# A nanobody against the ribonuclease P protein of Prochlorococcus marinus

The surface covered by this nanobody ran across the target's strands and onto neighbouring loops and helices, in a patch rich in lysine and arginine. The target was the protein component of ribonuclease P from Prochlorococcus marinus. Every structure and outcome described here was computed, and none was confirmed by experiment.

Target sequence: MVLPKHMRLKGHRCFDFIYKEGSRFYSSSMVLRVTDANKKPQVKGKQSKTRHSIKCAISISNKVSKKSVTRNKLRRLFHHHLSLRLSNMACDNEIWAFISLKPSCMKNPDSTLLKECDKLLTKAGITK

Starting binder sequence: EVQLVESGGGLVQAGGSLRLSCVASGINFPSAEMAWYRQPPGNERDWVATIYYTQPYYADSVKGRFTVSRDNAKNTLYLQMNSLEPEDTATYYCWDENNHIWGQGTLVTVSS

Computed backbone of the complex, before any changes:
């Protein structure tokens, strides 16, 4: 499963900005970084300010798993979950949400990882 | 070219203290997001603590007992471990979140 086009966070400068300026939320298996896109000084934007959506991405380094099959499976799992949770949300501003899986995440089953993700989304104020 | 070298591990009795160090080279250390992980014998690596600039973050199992800190002049990350318990026995690893690089680890053994 891939994220719908309107939810895809793209551009190397977006990632540089969220790494530097994003609010950080930590759990045992992942880090969620969240920022308001209105703070991004160099978004090469073509999207209208009336886009009331959340854009997402997930980072899964080879330190999580050296097997690309495993990383792609995790990516599809999280893309599906994020799409279900976030695709219909209306926001006053475009919100960027970036998840990085920690190297320690593989000890946990998929359901635990998704519960951690939901707890972080709640802490960040993205979900209720 | 990025290298992280941990030190300060050893044998300590329960209730004791140790301070671990991680000397970093080849990175812009003051802006680095640095972390400690530990690998108990026969288990996977667990996250312990992260520091970004001056803001520390801790796993629930170590809050109140462990303190992560940094000395930017020495390019060194520290982990002060107090009130050690046998379950803290592990190889402790330094992690650079930006470059995704591990150190080689330092062994901590806590005896009862």
């Amino acid at each position: 499963m891939v994220l719908p086009k309107h939810m895809r966070l793209k551009g190397h400068r977006c990632f540089d900005f969220i790494y530097k300026e994003g609010s950080r939320f930590y759990s045992s298996s992942m880090v969620l970084r969240v920022t308001d896109a209105n703070k991004k000084p160099q978004v090469k934007g073509k999207q209208s300010k009336t886009r009331h959506s959340i854009k997402c991405a997930i980072s899964i380094s080879n330190k999580v798993s050296k097997k690309s099959v495993t990383r792609n499976k995790l990516r599809r799992l999280f893309h599906h979950h994020l799409s279900l949770r976030l695709s219909n949300m209306a926001c006053d501003n475009e919100i960027w949400a970036f998840i990085s899986l920690k190297p320690s995440c593989m000890k946990n089953p998929d359901s635990t990882l998704l519960k951690e993700c939901d707890k972080l989304l709640t802490k960040a104020g993205i979900t209720k | 070219e990025v290298q992280l070298v941990e030190s300060g591990g050893g044998l300590v009795q329960a209730g004791g203290s140790l301070r671990l160090s991680c000397v970093a080279s080849g990175i812009n250390f003051p802006s680095a997001e640095m972390a400690w992980y530990r690998q108990p014998p026969g288990n996977e690596r667990d996250w312990v603590a992260t520091i970004y600039y001056t803001q520390p973050y801790y796993a629930d199992s170590v809050k109140g007992r462990f303190t992560v800190s940094r000395d930017n002049a020495k390019n060194t990350l520290y982990l002060q471990m107090n009130s050690l318990e046998p379950e803290d026995t592990a190889t402790y690893y330094c992690w650079d979140e930006n470059n995704h690089i591990w150190g080689q680890g330092t062994l901590v053994t806590v005896s009862s």

Residues are numbered sequentially along each chain, without an antibody numbering scheme. Each design was made from, and compared with, the best one so far, called the template.

In the starting model, binder E33 in CDR1 and T50, Y52 and Y57 in CDR2 gathered around target R24 and Y26. In CDR3, W95 and H100 lay against target K63. The framework took part too: W47 touched target Y26, S27 and K102, Y37 and W102 met target P103, and D46 formed a salt bridge with target K107.

## The CDRs around target R24, Y26 and R33

After Y57S, the binder showed a large loss in predicted affinity relative to the template. Y57 in CDR2 had rested against target Y26, and with serine there the model no longer placed the binder with confidence. Serine keeps a hydroxyl but has no ring and far less reach, so the missing aromatic surface was the likely cause.

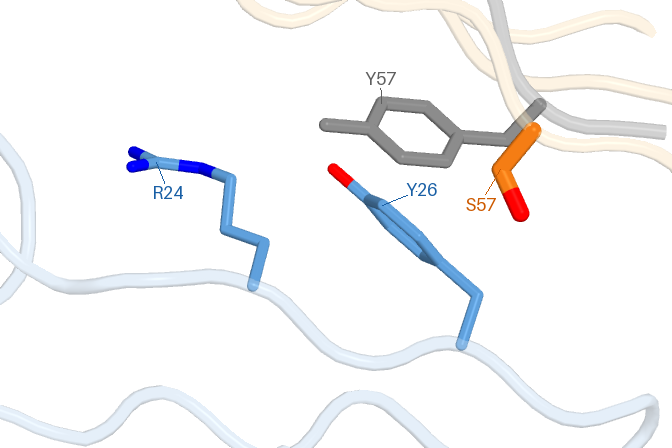
Y57S beside target R24 and Y26, with the old side chain in gray, the new one in orange and the target's residues in blue. Here and below, any dashes link polar atoms that lie close in one sampled model; the discussion ignores those that don't recur across predictions.

I judged Y52G a heavy loser for predicted binding. Y52, also in CDR2, had made hydrogen bonds to the backbone of target K20 and to target R24, and had lain against that arginine. The glycine design had no reliable binding pose. Glycine removes the side chain and loosens the backbone, so this design alone could not show whether the hydrogen bonds or the ring mattered more.

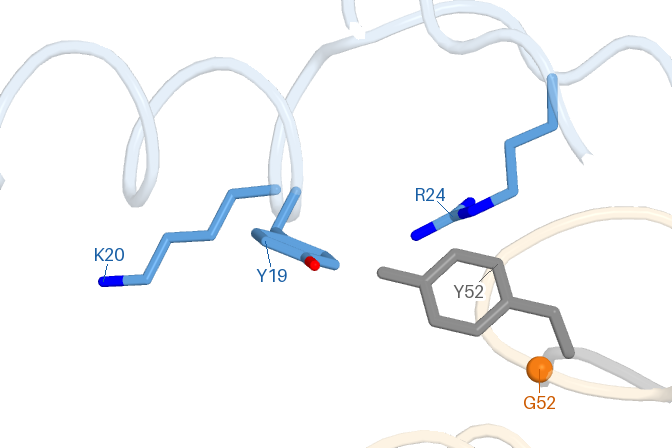
Y52G with target Y19, K20 and R24.

According to the prediction, the E97S variant bound far worse than the template. E97 in CDR3 had only grazed target R33 and S100, yet no dependable complex emerged with serine. Such faint contacts did not explain so large a loss. One possibility was that the glutamate's negative charge complemented target R33 even without a close pairing.

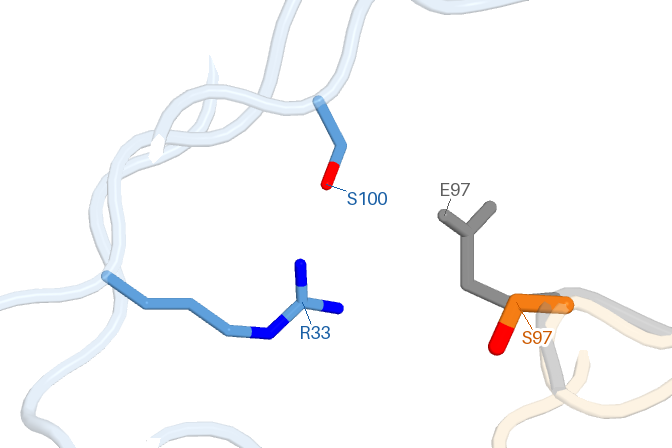
E97S laid onto the earlier design's pose, with target R33 and S100.

Y52W placed above the template in computed binding. The tyrosine's hydrogen bonds to target K20 and R24 disappeared, and the tryptophan lay against both residues instead. Lysine and arginine have long aliphatic stems that can sit well on a broad ring. Taken with the glycine result, this suggested that binder position 52 benefited more from aromatic surface than from a hydroxyl. The Y52W design became the template.

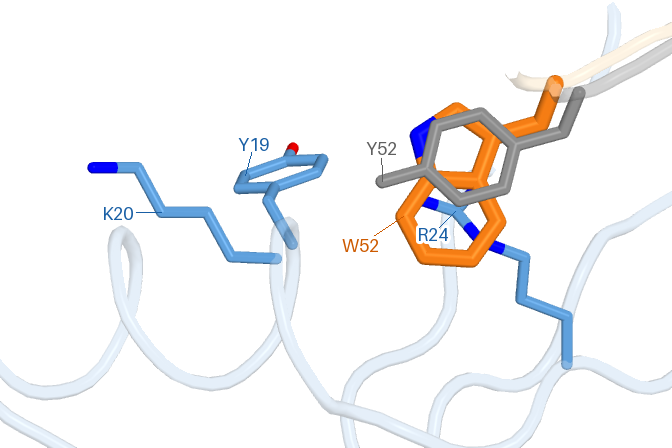
Y52W with target Y19, K20 and R24.

The predicted consequence of Y57L was greatly weakened binding. In the new template, binder Y57 touched target R24 as well as Y26, whereas leucine left the binder without a trustworthy pose. Leucine is hydrophobic, but it is branched and shorter than tyrosine. Since both it and serine had fared badly, the position seemed to need something more particular to tyrosine, probably its flat ring.

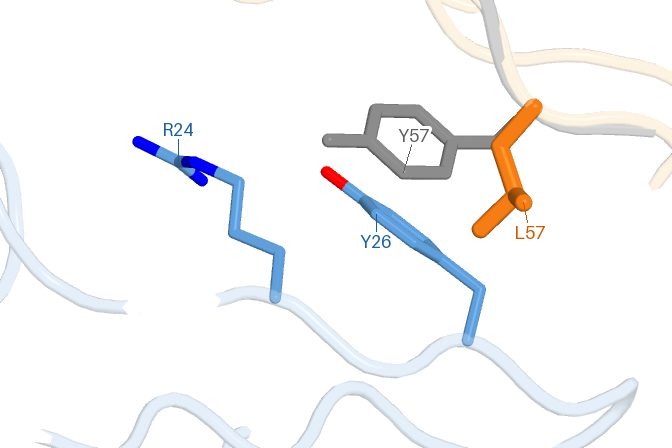
Y57L laid onto the earlier design's pose, with target R24 and Y26.

After E33M, modelled affinity fell far below that of the template. Binder E33 had formed salt bridges with target R24 and R33 and a hydrogen bond with target Y26. With methionine, the binder's placement became uncertain. Methionine is about as long as glutamate but uncharged, so it presumably left both arginines without their shared partner.

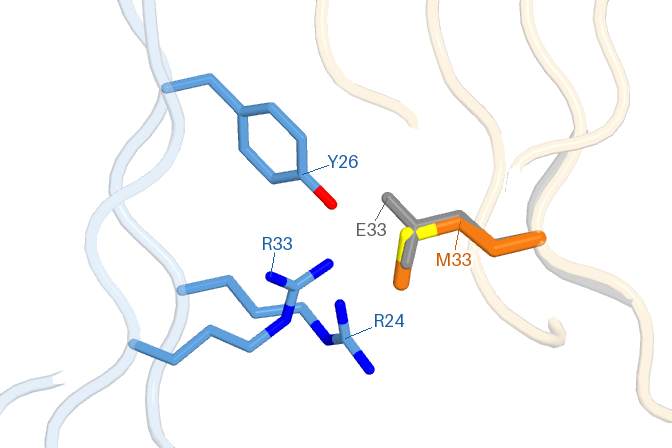
E33M laid onto the earlier design's pose, with target R24, Y26 and R33.

## CDR2 and CDR3 near target K20 and K63

I counted H100E a loser for predicted binding. Binder H100 in CDR3 had touched target S61 and made a backbone hydrogen bond to target K63. Glutamate kept that bond, added a hydrogen bond to S61 and leaned against K63, though without a salt bridge. Elsewhere, binder Y37 lost its contact with target P103. The local contacts did not account for the decline, and the change at Y37 was only a possible contributor.

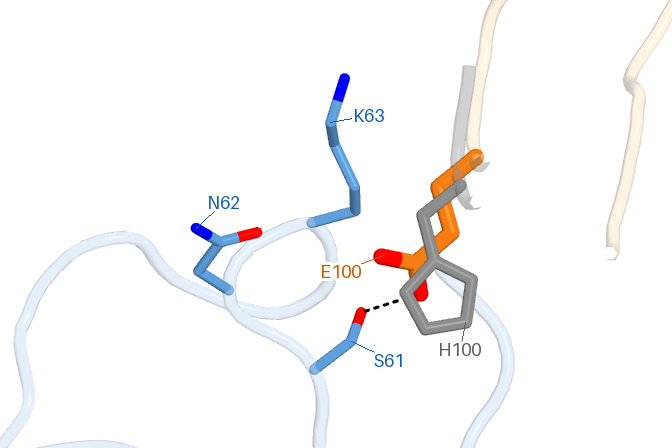
H100E with target S61, N62 and K63.

The prediction had the Y53K variant binding better than the template. Y53 in CDR2 had made no consistent contact with the target, and the lysine merely brushed target K20. The contacts offered no explanation, particularly as two lysines would not attract each other. An indirect effect on the loop carrying binder W52 was conceivable but not shown. The mutation was kept, making the template Y52W+Y53K.

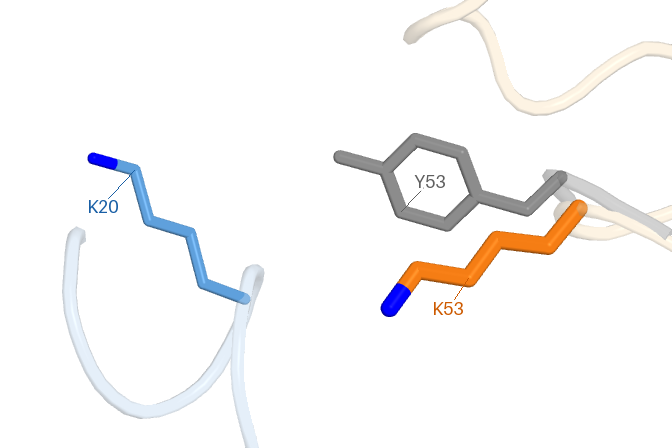
Y53K with target K20.

N98R ranked above the template in predicted binding. N98 in CDR3 had had no lasting contact with the target, while arginine reached a helix, forming a salt bridge with target D16 and lying against target Y19. Binder E33 and W52 also gained contact with Y19, in the case of E33 including a backbone hydrogen bond.

Arginine's length and charge plausibly let it use an acidic residue on this otherwise basic surface, and its flat guanidinium group suits a neighbouring aromatic ring. The template became Y52W+Y53K+N98R.

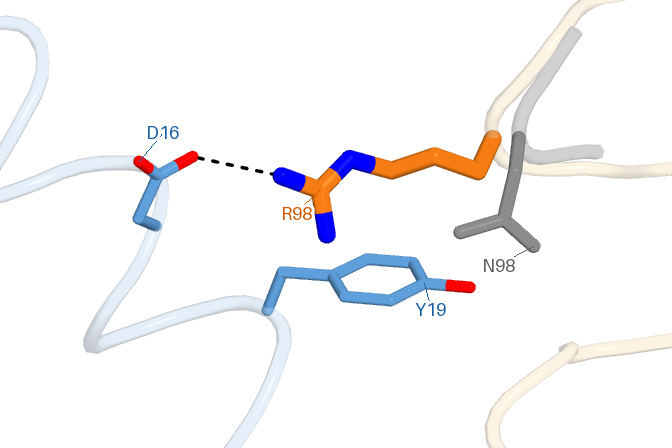
N98R with target D16 and Y19.

The computed consequence of I101R was essentially preserved binding. At this CDR3 position, isoleucine and arginine alike only skimmed target K63. Unlike R98, the new arginine found no acidic partner, and the position probably contributed too little for the change in chemistry to matter. The template kept I101.

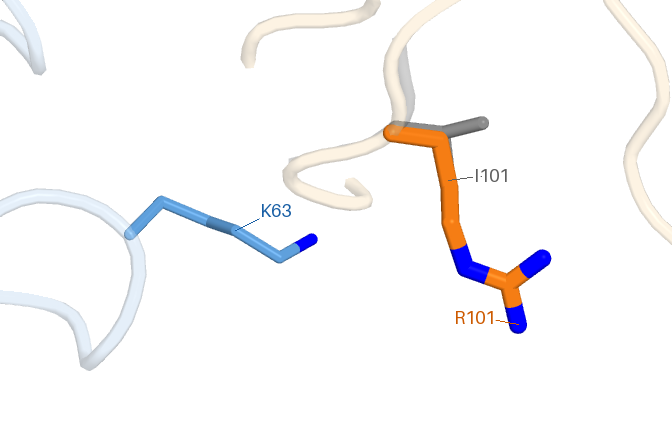
I101R with target K63.

## CDR1 and CDR3 from target Y19 to K102

After E33L, the binder was expected to have far less affinity than the template. By then binder E33 contacted target Y19, including through a backbone hydrogen bond, in addition to its salt bridges with target R24 and R33 and its hydrogen bond to target Y26. Leucine gave no credible docked arrangement. As with methionine, a nonpolar side chain could supply neither the charge nor the hydrogen-bonding oxygens that this site appeared to need.

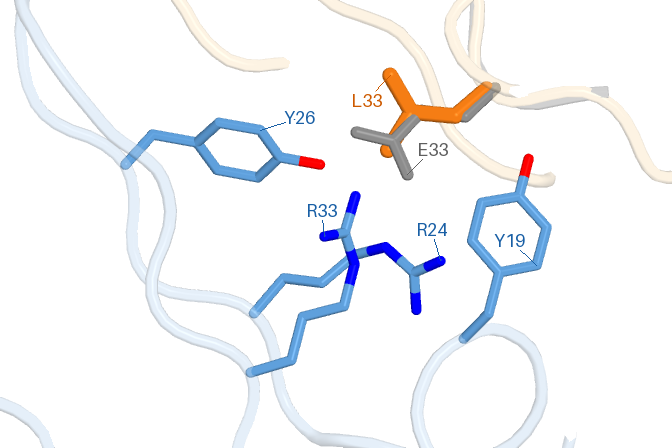
E33L laid onto the earlier design's pose, with target Y19, R24, Y26 and R33.

I called H100Q neutral for predicted binding. Glutamine replaced the histidine's packing against target S61 with a hydrogen bond, and the backbone hydrogen bond to target K63 persisted. That backbone bond does not require a particular side chain, which may be why the position tolerated the exchange. The mutation was not carried forward.

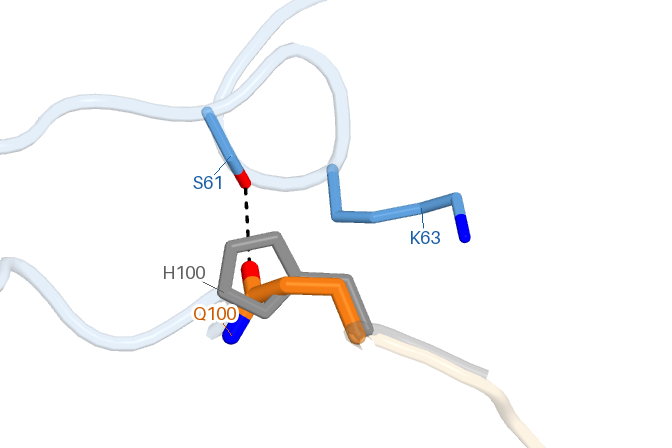
H100Q with target S61 and K63.

According to the prediction, the M34L variant bound about as well as the template. Neither methionine nor leucine at this CDR1 position held any regular contact with the target. Nearby, binder W47 gained contact with target S28, while binder E33 and W52 lost their contacts with target Y19. Those changes may have offset each other, or these Y19 contacts may have counted for little. The template kept M34.

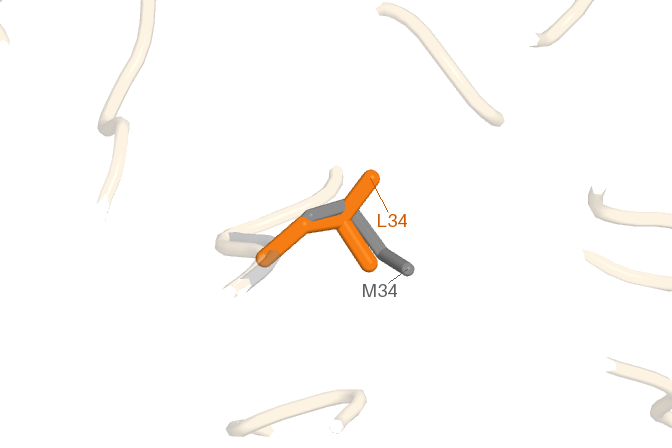
M34L, with no target residue close enough to be drawn.

E97W fell far below the template in modelled binding. In this template, binder E97 formed a salt bridge with target R33. Tryptophan gave that up and lay against target Y26, M30, V31 and K102, and the binder shifted on the target. Binder Y37 left target P103 for a hydrogen bond to the backbone of target S27 and a contact with target S28. Binder E33 lost its contacts with target Y19 and gained packing against target Y26.

The new packing did not compensate. Loss of the charge was a likely cause, as with serine, and the bulky ring may also have forced the shift.

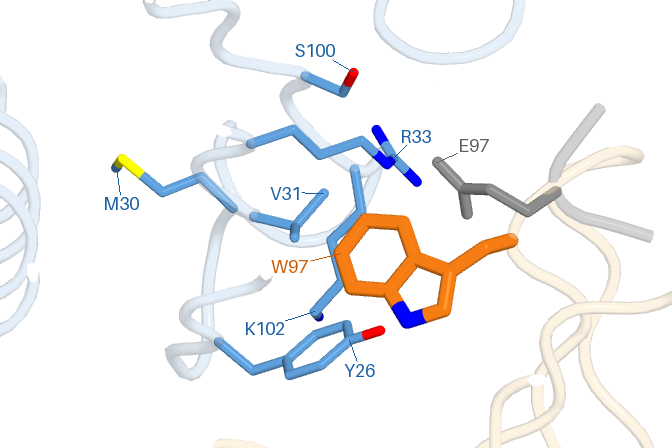
E97W with target Y26, M30, V31, R33, S100 and K102.

The predicted consequence of H100E, made this time on the Y52W+Y53K+N98R template, was roughly preserved binding. Glutamate again traded the histidine's packing on target S61 for a hydrogen bond and kept the backbone bond to target K63. Binder E33 lost its packing against target Y19.

The same mutation had been unfavorable on the Y52W template, so its effect seemed to depend on the rest of the binder. In neither case did the added hydrogen bond bring a predicted gain, and H100 stayed.

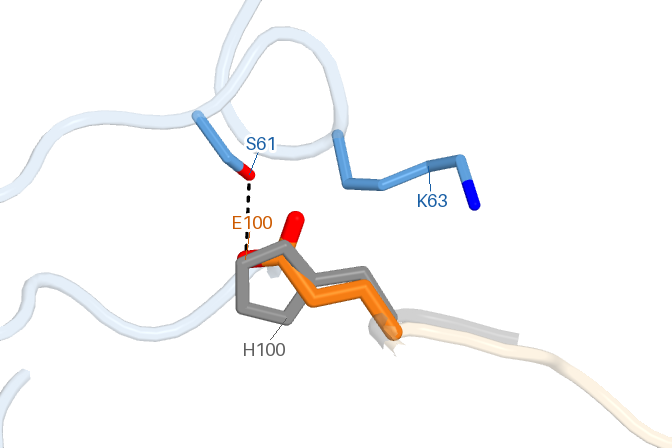
H100E with target S61 and K63.

After E97Y, predicted affinity dropped far below that of the template. Tyrosine lost the salt bridge with target R33 and settled against target V31 and K102. Binder E33 gained packing against target Y26, but binder W52 lost contact with target Y19 and K20. Small serine and two large aromatic residues had all done badly at binder position 97, which pointed to the missing negative charge more than to size.

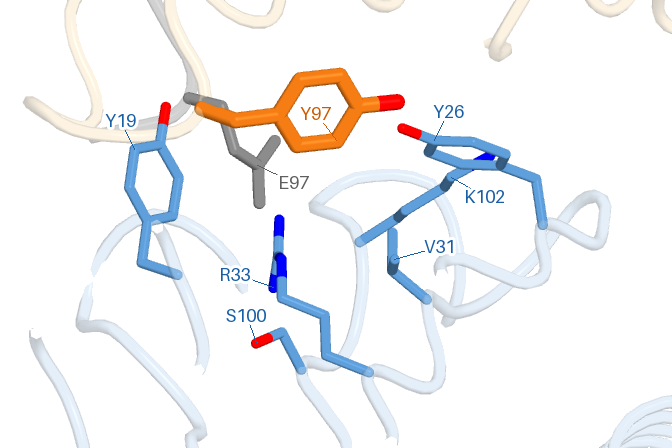
E97Y with target Y19, Y26, V31, R33, S100 and K102.

## The resulting interface

The best design overall was Y52W+Y53K+N98R. It was predicted to bind far better than the starting nanobody, and its interface was modelled with confidence.

Final binder sequence: EVQLVESGGGLVQAGGSLRLSCVASGINFPSAEMAWYRQPPGNERDWVATIWKTQPYYADSVKGRFTVSRDNAKNTLYLQMNSLEPEDTATYYCWDERNHIWGQGTLVTVSS

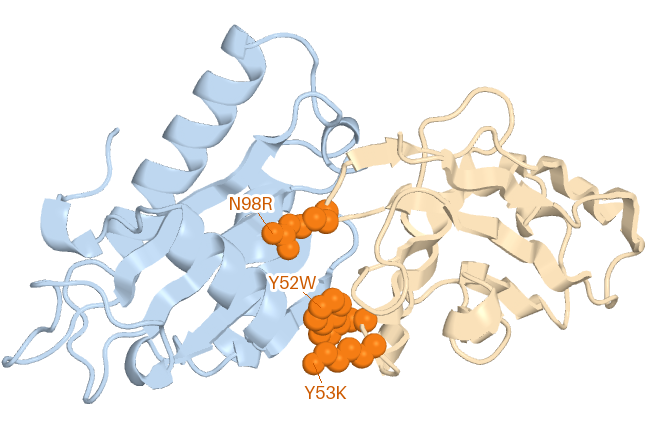
The whole final complex, with the target in pale blue, the binder in pale orange and the side chains that differ from the start as orange spheres.

## What this target wants from a binder

The predictions favored glutamates facing the target's arginines: binder E33 against target R24 and R33, and binder E97 against target R33. They also favored aromatic side chains in CDR2, with tyrosine at 57 against target Y26 and tryptophan at 52 against target Y19, K20 and R24. Arginine at binder position 98 extended the interface to target D16 and Y19. Lysine at 53 was preferred to tyrosine, for reasons the contacts did not reveal.

Binder Y37, W95 and W102 around target P103, W47 and T50 on target Y26, and E44 and D46 by target K107 completed the modelled interface, but their side-chain preferences were untested. Binder positions 34, 100 and 101 offered no gain with the residues tried, and glutamate at 100 was unfavorable on one template.

The predictions argued most strongly against uncharged replacements for binder E33 or E97, even ones that added packing, and against removing the rings at binder positions 52 and 57.